Q: The target is a DUF547 domain-containing protein from an Acidobacteriota bacterium, and the binder is a 66-residue minibinder. How does the starting design sit?
Target sequence: MLLCFWIWAQLNPFTAQPEIFDDLQKVYDVIVLEDGRVDYKTLKSRPDLIQTLDRVSDYASQVDILQLKDRSVQIAFFSNLYNVWVLRGVIKAWPIGSVREIKILFGFFTQENWNLGNQKISLNDLEKLWIRPLDARTHFLINCASVSCPHLSSQVFRPENVEDQMERLALAYLSDPAQNRFDPASGVWHLSKIFDWYEADFGGRQGIIEFIQKRVPDQASFNPRKILHIDYNWNLNGPTQ
Starting binder sequence: MTEIEARIKYLMRELRREQASGNPDKARIISIARQLQDLMERSEDGNGDAFLIDLLEKLIAFVEAE

A model of the two together, with the target as the first chain:
Amino acid sequence: MLLCFWIWAQLNPFTAQPEIFDDLQKVYDVIVLEDGRVDYKTLKSRPDLIQTLDRVSDYASQVDILQLKDRSVQIAFFSNLYNVWVLRGVIKAWPIGSVREIKILFGFFTQENWNLGNQKISLNDLEKLWIRPLDARTHFLINCASVSCPHLSSQVFRPENVEDQMERLALAYLSDPAQNRFDPASGVWHLSKIFDWYEADFGGRQGIIEFIQKRVPDQASFNPRKILHIDYNWNLNGPTQ
Amino acid sequence: MTEIEARIKYLMRELRREQASGNPDKARIISIARQLQDLMERSEDGNGDAFLIDLLEKLIAFVEAE
Repeated sequence: MLLCFWIWAQLNPFTAQPEIFDDLQKVYDVIVLEDGRVDYKTLKSRPDLIQTLDRVSDYASQVDILQLKDRSVQIAFFSNLYNVWVLRGVIKAWPIGSVREIKILFGFFTQENWNLGNQKISLNDLEKLWIRPLDARTHFLINCASVSCPHLSSQVFRPENVEDQMERLALAYLSDPAQNRFDPASGVWHLSKIFDWYEADFGGRQGIIEFIQKRVPDQASFNPRKILHIDYNWNLNGPTQ
Repeated sequence: MTEIEARIKYLMRELRREQASGNPDKARIISIARQLQDLMERSEDGNGDAFLIDLLEKLIAFVEAE
């Protein structure tokens, strides 16, 4: 009878406010294109879709972070929130050709423009403090609105699907020749800058090698002679006008 | 709140203020960006800071090309 009181002290946003995430999925159904781009033109023209993004942010501003104790809930909630904030930030500045055109690229990721649990934080703070510590594969859930980012998932993350989504999105990113290239003739891997910037999250150079060997069948027994990194394409991942 | 973190916050505000100026001082922007990179390299957890250090390098290159 009363044994469930402490269960109620744990917060699962997806059961407490399911309508917000159901409505977010409707936004994604409109704006996430089959080729992995985002239809910013349609989003800008739809105040109702923008309002849904704002409802997610309003909920996050009131959440008690310490009650988000389940790992799958944390991964899904914070990764969805990151992507919502990026969409909202891009739309505020749209039309633009890249996030660099939001005037101060450093400022886009570092300005404390967003509210989480009554704290003002940046996109970089959300990623560094609340997303990256949970799993190295979370790098493939978050979209920075640039061509070289992992694609925005067509499905809103939920606790029951996020483990499988992390693996699926990591595989999709590794297999994309625009993001990573494996040259058997030279023995050189040309990897995304994600693996350079966040090398420690993957367990260093050897951890990156093992991460890729596990997930890219053609590389399962291959030990690269050298790892180089592909120049990051900061162009907007959707219509610029 | 550490002294390094407080210094980083201060320099970020100064960089933002200089960039928003009607007549930004290019040399000061580069100096602040280099100081931020140095402090970020010294921080206890430098992993996430590699991204920011690279963004600051691109800012410096952009300012120098102008």

A: It lays helices 1 and 3, with help from helix 2, over a mostly helical face of the target. The target's F106 is the hub: binder residues M12, L15, M40, L52, L55 and L56 all press against it. Farther along helix 3, binder F51 sits among the target's F109, W197, Y198 and W234. Charge frames this greasy middle, with binder D49 facing the target's K128 and binder D54 facing its K193. All of this comes from modelled structures, and so do the effects on binding discussed below; no experiment has tested them.

Q: Take R16L/N47R/F51L/L52I. R16 rests on the target's Q111, N47 hydrogen-bonds to its D201, F51 fills the aromatic cluster, and L52 touches F106, T110 and N124. Is this variant predicted to bind better or worse than the starting design?

A: Worse; predicted binding drops a long way, so the starting design remains the current lead. The model can't place this variant reliably, which leaves no new contacts to read. With four changes at once, none can be singled out.

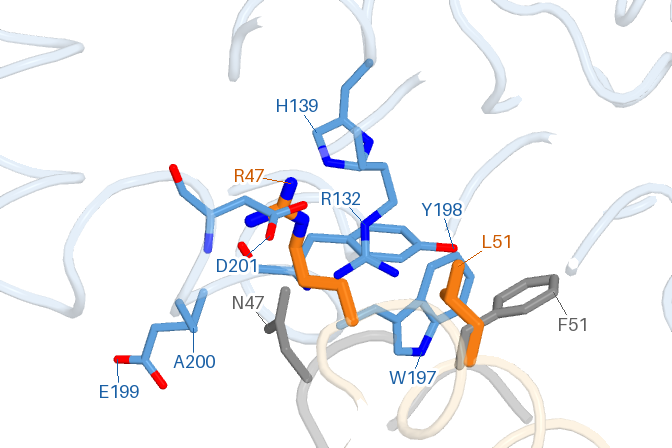
N47R and F51L, with the variant laid onto the earlier design's pose, near target residues R132, H139, W197, Y198, E199, A200 and D201; old side chains are gray, new ones orange and the target's blue. Each close-up shows one of several predicted models, with close polar atoms joined by dashes; only those that persist from model to model count as bonds in the text.

Q: Next is Q19F/D54I. Q19 only grazes the target's I104, while D54 forms a salt bridge with K193 and a hydrogen bond with W197. Is this variant likely to be stickier?

A: No, it is likely much less sticky, and the current lead stays. Again the predicted pose is too uncertain to give contacts. Isoleucine has no charge to offer K193, a likely part of the loss, though Q19F changes too and the two aren't separated.

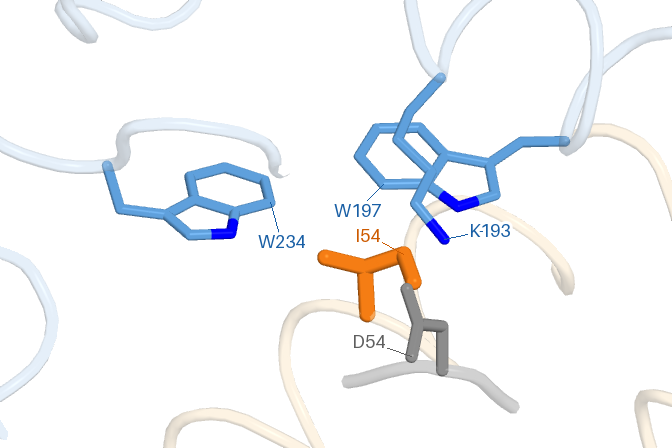
D54I beside target residues K193, W197 and W234.

Q: What about K9Y/F51L? K9 lies loosely near the target's E112, and F51 is the residue in the aromatic cluster. Does this make a better binder?

A: No, a far worse one by prediction, so the lead is unchanged. No dependable pose emerges here either. Leucine reaches less far than phenylalanine and may fill the cluster poorly, but K9Y could share the blame.

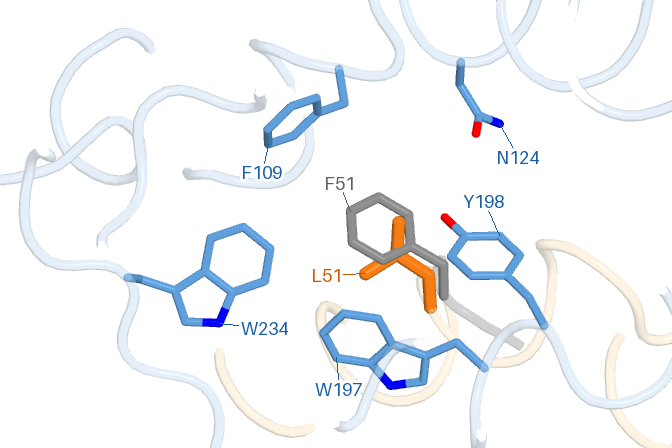
F51L among target residues F109, N124, W197, Y198 and W234.

Q: Now a single change, N47→L. N47, at the start of helix 3, touches the target's Y198 and A200 and hydrogen-bonds to D201. Would the model expect better or worse binding?

A: Worse; binding is predicted to drop, and N47 stays in the lead. L47 manages only a loose brush with the target's K128, and L52 loses its contact with F106. The likely reason is polarity: leucine's side chain can't replace the hydrogen bond to D201.

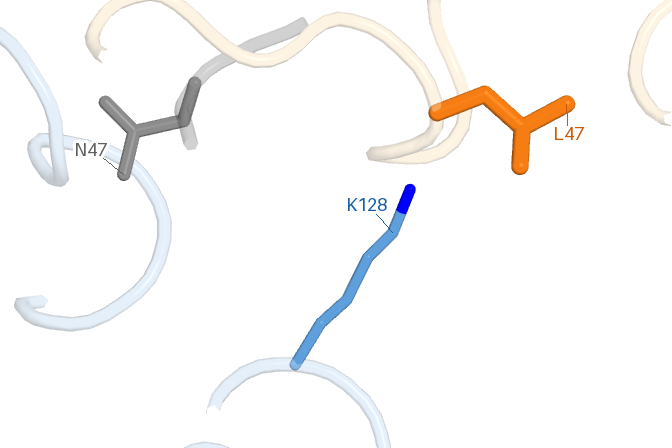
N47L near target residue K128, with the old binder laid onto the new pose.

Q: And L52→I alone? L52 is in the middle of helix 3, against the target's F106, T110 and N124. Is it likely to make the binder stickier?

A: No, stickiness is predicted to be about the same, so the lead keeps L52. I52 still meets N124 but no longer shows the F106 and T110 contacts, while binder F62 picks up the target's I102. Isoleucine is as greasy as leucine and similar in size, which probably explains why so little changes.

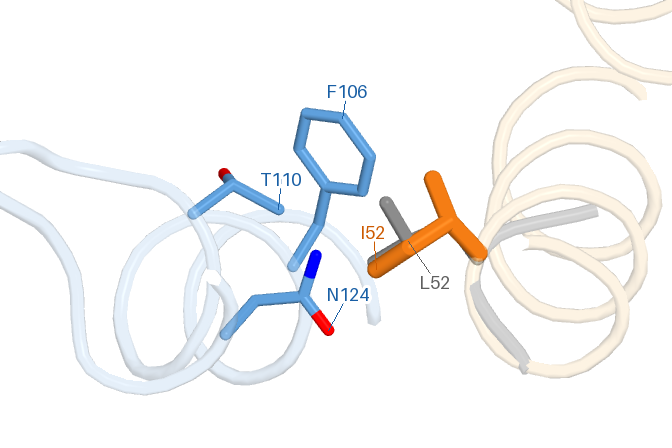
L52I beside target residues F106, T110 and N124.

Q: Consider A50→K. A50 is a small residue on helix 3, resting against the target's W197. Does the change make a better binder?

A: Yes, it is predicted to, and A50K is carried forward as the current lead. K50 keeps the W197 contact and adds a salt bridge to the target's E199. That pairing of opposite charges is the likely gain. Elsewhere, binder K58 now touches W234 and F62 touches I102.

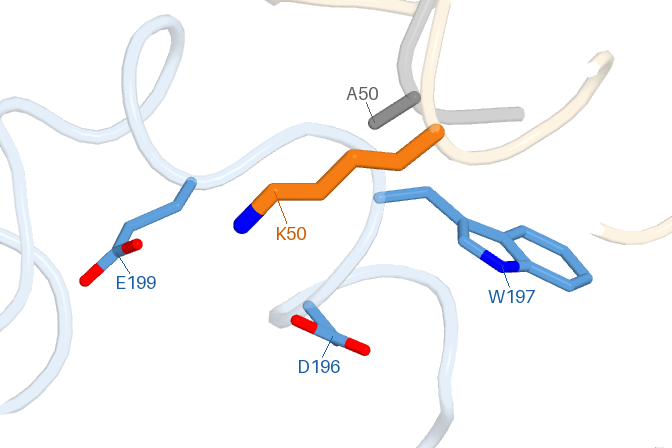
A50K beside target residues D196, W197 and E199.

Q: With K50 in place, try F62→K. In this lead F62, near the end of helix 3, covers the target's V99, I102 and K103. Better or worse?

A: Neither; predicted binding is about the same, and F62 stays in the lead. K62 keeps only I102. Binder K58 and L59 also reach I102 and Q19 reaches K103, while L55 gives up L105 and F109, and K58 leaves W234. These gains and losses may offset each other, so a charged residue seems tolerated at this edge.

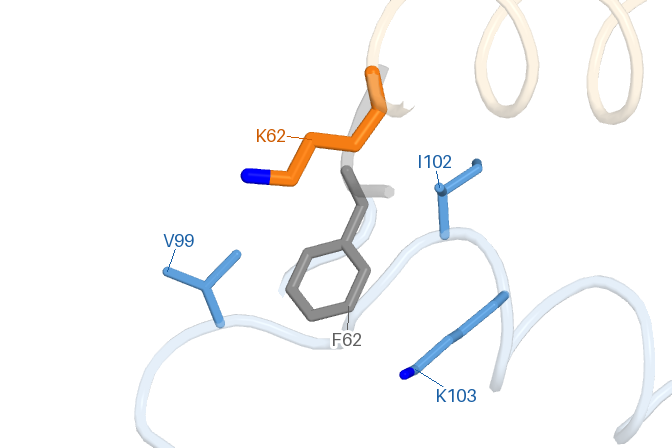
F62K near target residues V99, I102 and K103.

Q: How about L15V/F62I? L15 presses on the target's F106 from helix 1, and F62 has the V99, I102 and K103 contacts. Is the result likely to be stickier?

A: No, it is likely far less sticky, so neither change is kept. The whole pose shifts. V15 meets L105 instead of F106, I62 holds nothing firmly, and M12 also leaves F106. R16 gains a salt bridge with the target's E112, but D45 loses one with K128. Both new residues are smaller and may fill the surface less well; which matters more is unresolved.

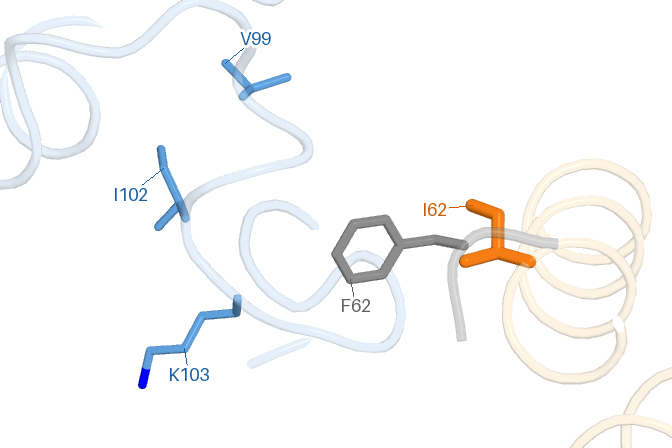
F62I near target residues V99, I102 and K103.

Q: Then R16H/L52A/L55Q/F62Y. R16 sits on Q111; L52 covers F106, T110 and N124; L55 is buried against L105, F106, F109 and W234; F62 is as before. Is this a better binder?

A: No, a much worse one by prediction, and the lead stands. H16 does gain a hydrogen bond to the target's T110, and Y62 finds I104 and L105. But A52 and Q55 each keep only F106, and L15 loses it. A smaller residue and a polar one in the greasy center plausibly cost more than the new contacts return, though the four changes can't be separated.

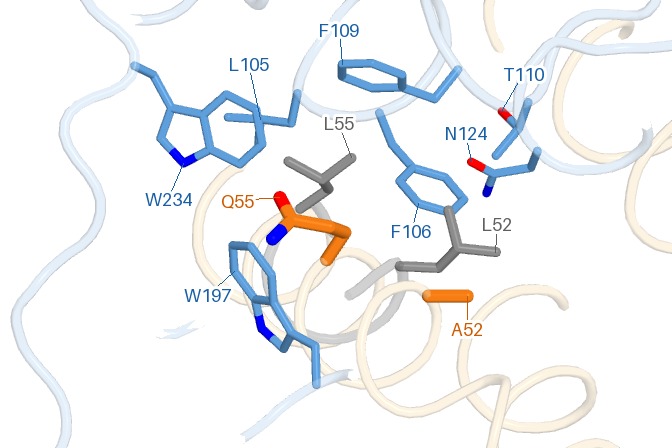
L55Q and L52A near target residues L105, F106, F109, T110, N124, W197 and W234.

Q: What of L36Y/G48Y/D49Y/D54R? L36 skims F106, G48 lies near R132, W197 and Y198, D49 is close to K128, and D54 holds K193 and W197. Is predicted binding better or worse?

A: Worse, by a large margin, so none of the four is carried forward. The model finds no trustworthy placement. The set removes two acids that face target lysines and puts an arginine near K193, where like charges should repel. That is a reasonable suspicion, but the tyrosines may contribute as well.

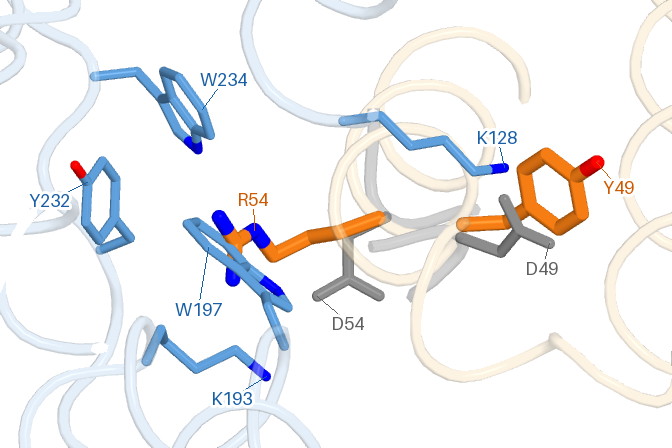
D54R and D49Y, with the variant laid onto the earlier design's pose, near target residues K128, K193, W197, Y232 and W234.

Q: Next, L55A/L56Y. L55 has its four greasy neighbors, L105, F106, F109 and W234, and L56 leans on F106. Stickier?

A: No, likely far less sticky; the lead keeps both leucines. A55 retains only F106, and Y56 has no lasting contact. F51 and L59 shift to touch F106 and L105, yet M12 and L15 both lose F106. Alanine is probably too small to fill the space leucine had, but L56Y came with it, so the cause stays open.

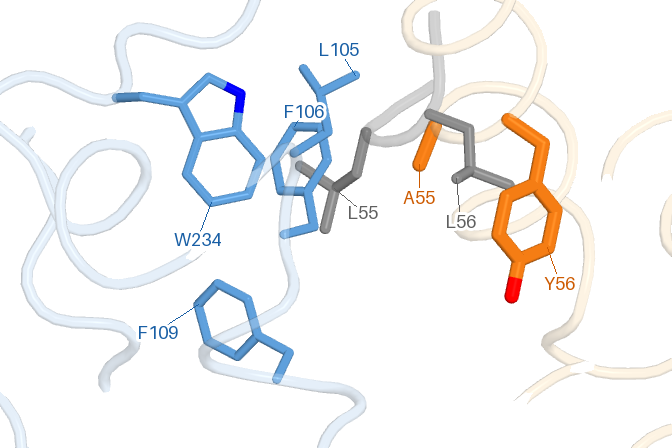
L55A and L56Y near target residues L105, F106, F109 and W234.

Q: Then L56→E on its own. L56 touches only the target's F106. Does the change make a better binder?

A: No, a far worse one by prediction, and this time a single residue is responsible. The pose is no longer reliable. An acid is charged where F106 offers only a greasy ring, which likely explains the loss.

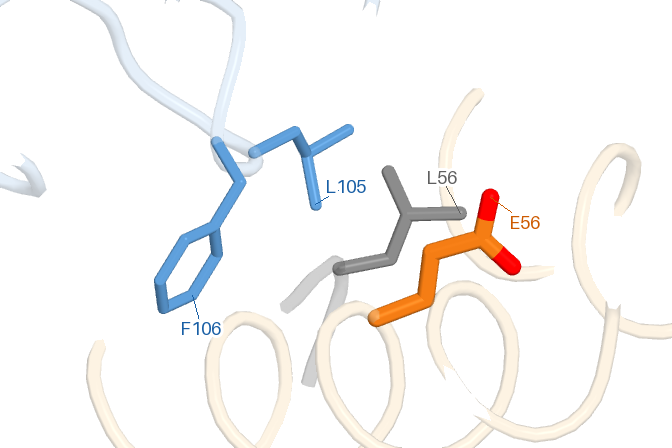
L56E near target residues L105 and F106.

Q: Now M12Q/K58L. M12, on helix 1, touches the target's F106 and T110; K58, late in helix 3, lies against W234. Better or worse than the current lead?

A: Better; predicted binding improves, and both changes join A50K in the new lead. Q12 and L58 keep the same partners as the residues they replace, while N47 loses A200. Greasy leucine may suit W234 better than lysine does, but the contacts hardly explain the gain, and the two changes aren't separated.

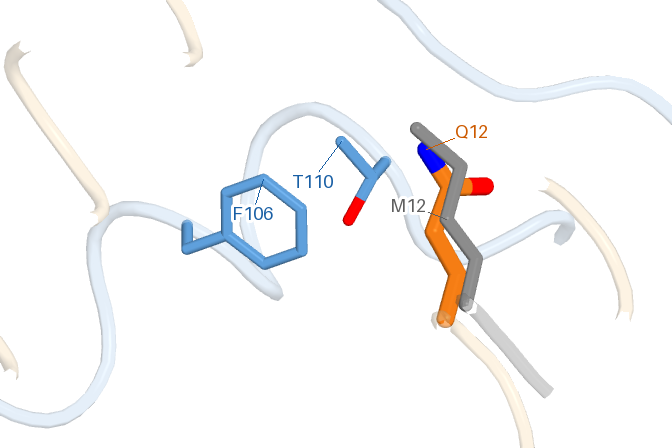
M12Q beside target residues F106 and T110.

Q: From that lead, Q19H/L56F/F62A/E66L. Q19's side chain hydrogen-bonds to the backbone of the target's K103, L56 sits on F106, F62 covers V99, I102 and K103, and E66 hovers near K103. Is it likely stickier?

A: No, it is likely much less sticky, and all four changes are dropped. H19 touches I102, K103 and F106 but loses the hydrogen bond; F56 keeps F106; A62 keeps only I102; L66 holds nothing. L36 and M40 also come away from F106. Lost size at 62 and lost charge at 66 are plausible factors, with no way to rank them.

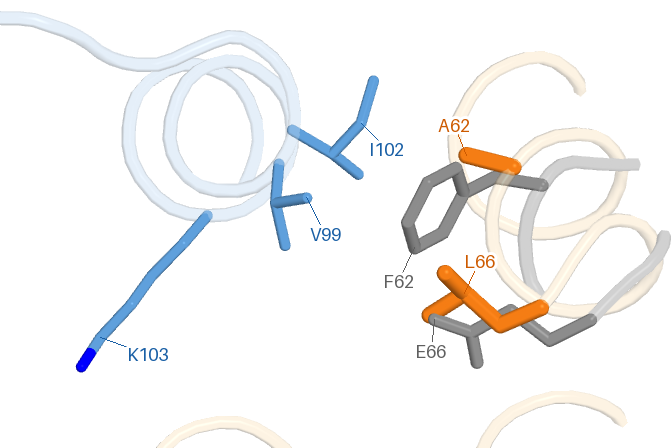
F62A and E66L near target residues V99, I102 and K103.

Q: And Q19Y/L55F? Q19 has its hydrogen bond to K103's backbone, and L55 its four greasy neighbors. Is this a better binder?

A: No, a worse one by prediction, so the lead is unchanged. Y19 still touches K103 without the hydrogen bond. F55 gains I102 but loses F109, and R16 gains a hydrogen bond to T110's backbone. Meanwhile L36, M40 and L52 all lose F106. The bulkier ring at 55 may crowd its neighbors, though Q19Y could matter too.

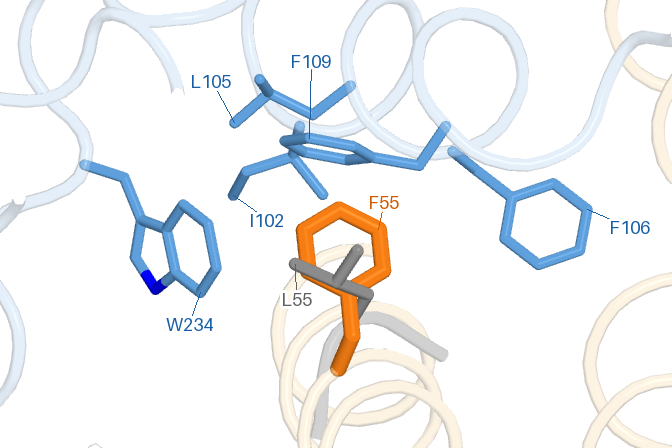
L55F near target residues I102, L105, F106, F109 and W234.

Q: Last, K26N/G48D/F51M/F62V. K26 has no contact with the target, G48 lies near R132, W197 and Y198, F51 fills the aromatic cluster, and F62 covers V99, I102 and K103. Is predicted binding better or worse?

A: Better; binding is predicted to improve, and all four changes enter the lead. D48 forms a salt bridge with the target's R132 and touches K128, though it sits close to D201, which is also acidic. M51 keeps F109, W197 and W234 but not Y198; V62 keeps I102 and K103; E66 gains a salt bridge with K103. The new acid among basic residues is a likely help, but its share can't be isolated.

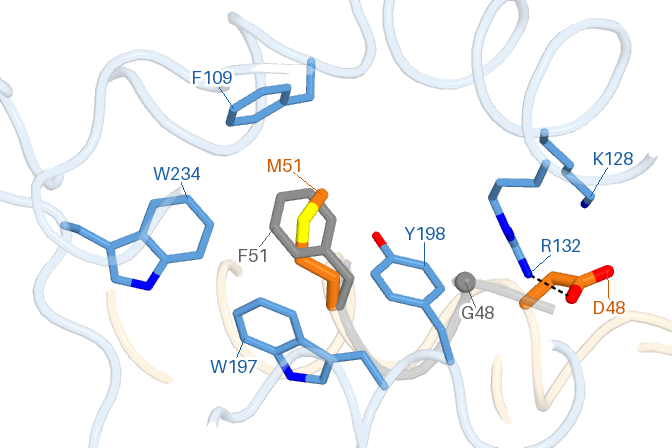
F51M and G48D near target residues F109, K128, R132, W197, Y198 and W234.

Q: So which design is the overall best?

A: This last one, predicted to bind far better than the start. It carries M12Q, K26N, G48D, A50K, F51M, K58L and F62V.
Final binder sequence: MTEIEARIKYLQRELRREQASGNPDNARIISIARQLQDLMERSEDGNDDKMLIDLLELLIAVVEAE

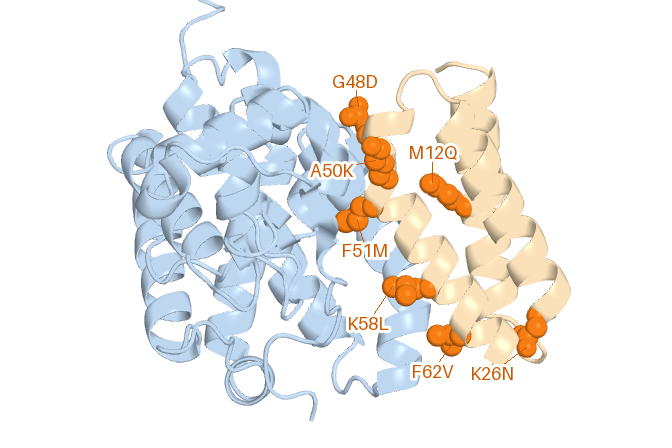
The whole final complex, with the target in pale blue, the binder in pale orange, and the side chains that differ from the start as orange spheres.

Q: What does this target want from a binder?

A: The predictions favor a greasy core around the target's F106. Leucine at binder 56 has the clearest support, since glutamate alone is very costly there. Leucine at 55 looks right too, as alanine, glutamine and phenylalanine all appear in losing sets, never alone. Position 52 accepts isoleucine, while alanine there is suspect. At 51, methionine appears in a winning set and leucine in two losing ones, so length may matter more than an aromatic ring.

Around that core, the predictions favor matched charge and polarity: acids at 48, 49 and 54 facing K128, R132 and K193, and asparagine at 47, where leucine alone hurts. Lysine at 50 helps on its own, though its salt bridge to E199 is not among the final design's contacts, so that explanation is tentative. Glutamine at 19 is worth keeping, as every replacement falls in a losing set. Position 62 is more forgiving: lysine alone changes little, and valine sits in the best design.

What to avoid is charge against F106, loss of the acids facing the target's lysines, and shrinking several core residues at once.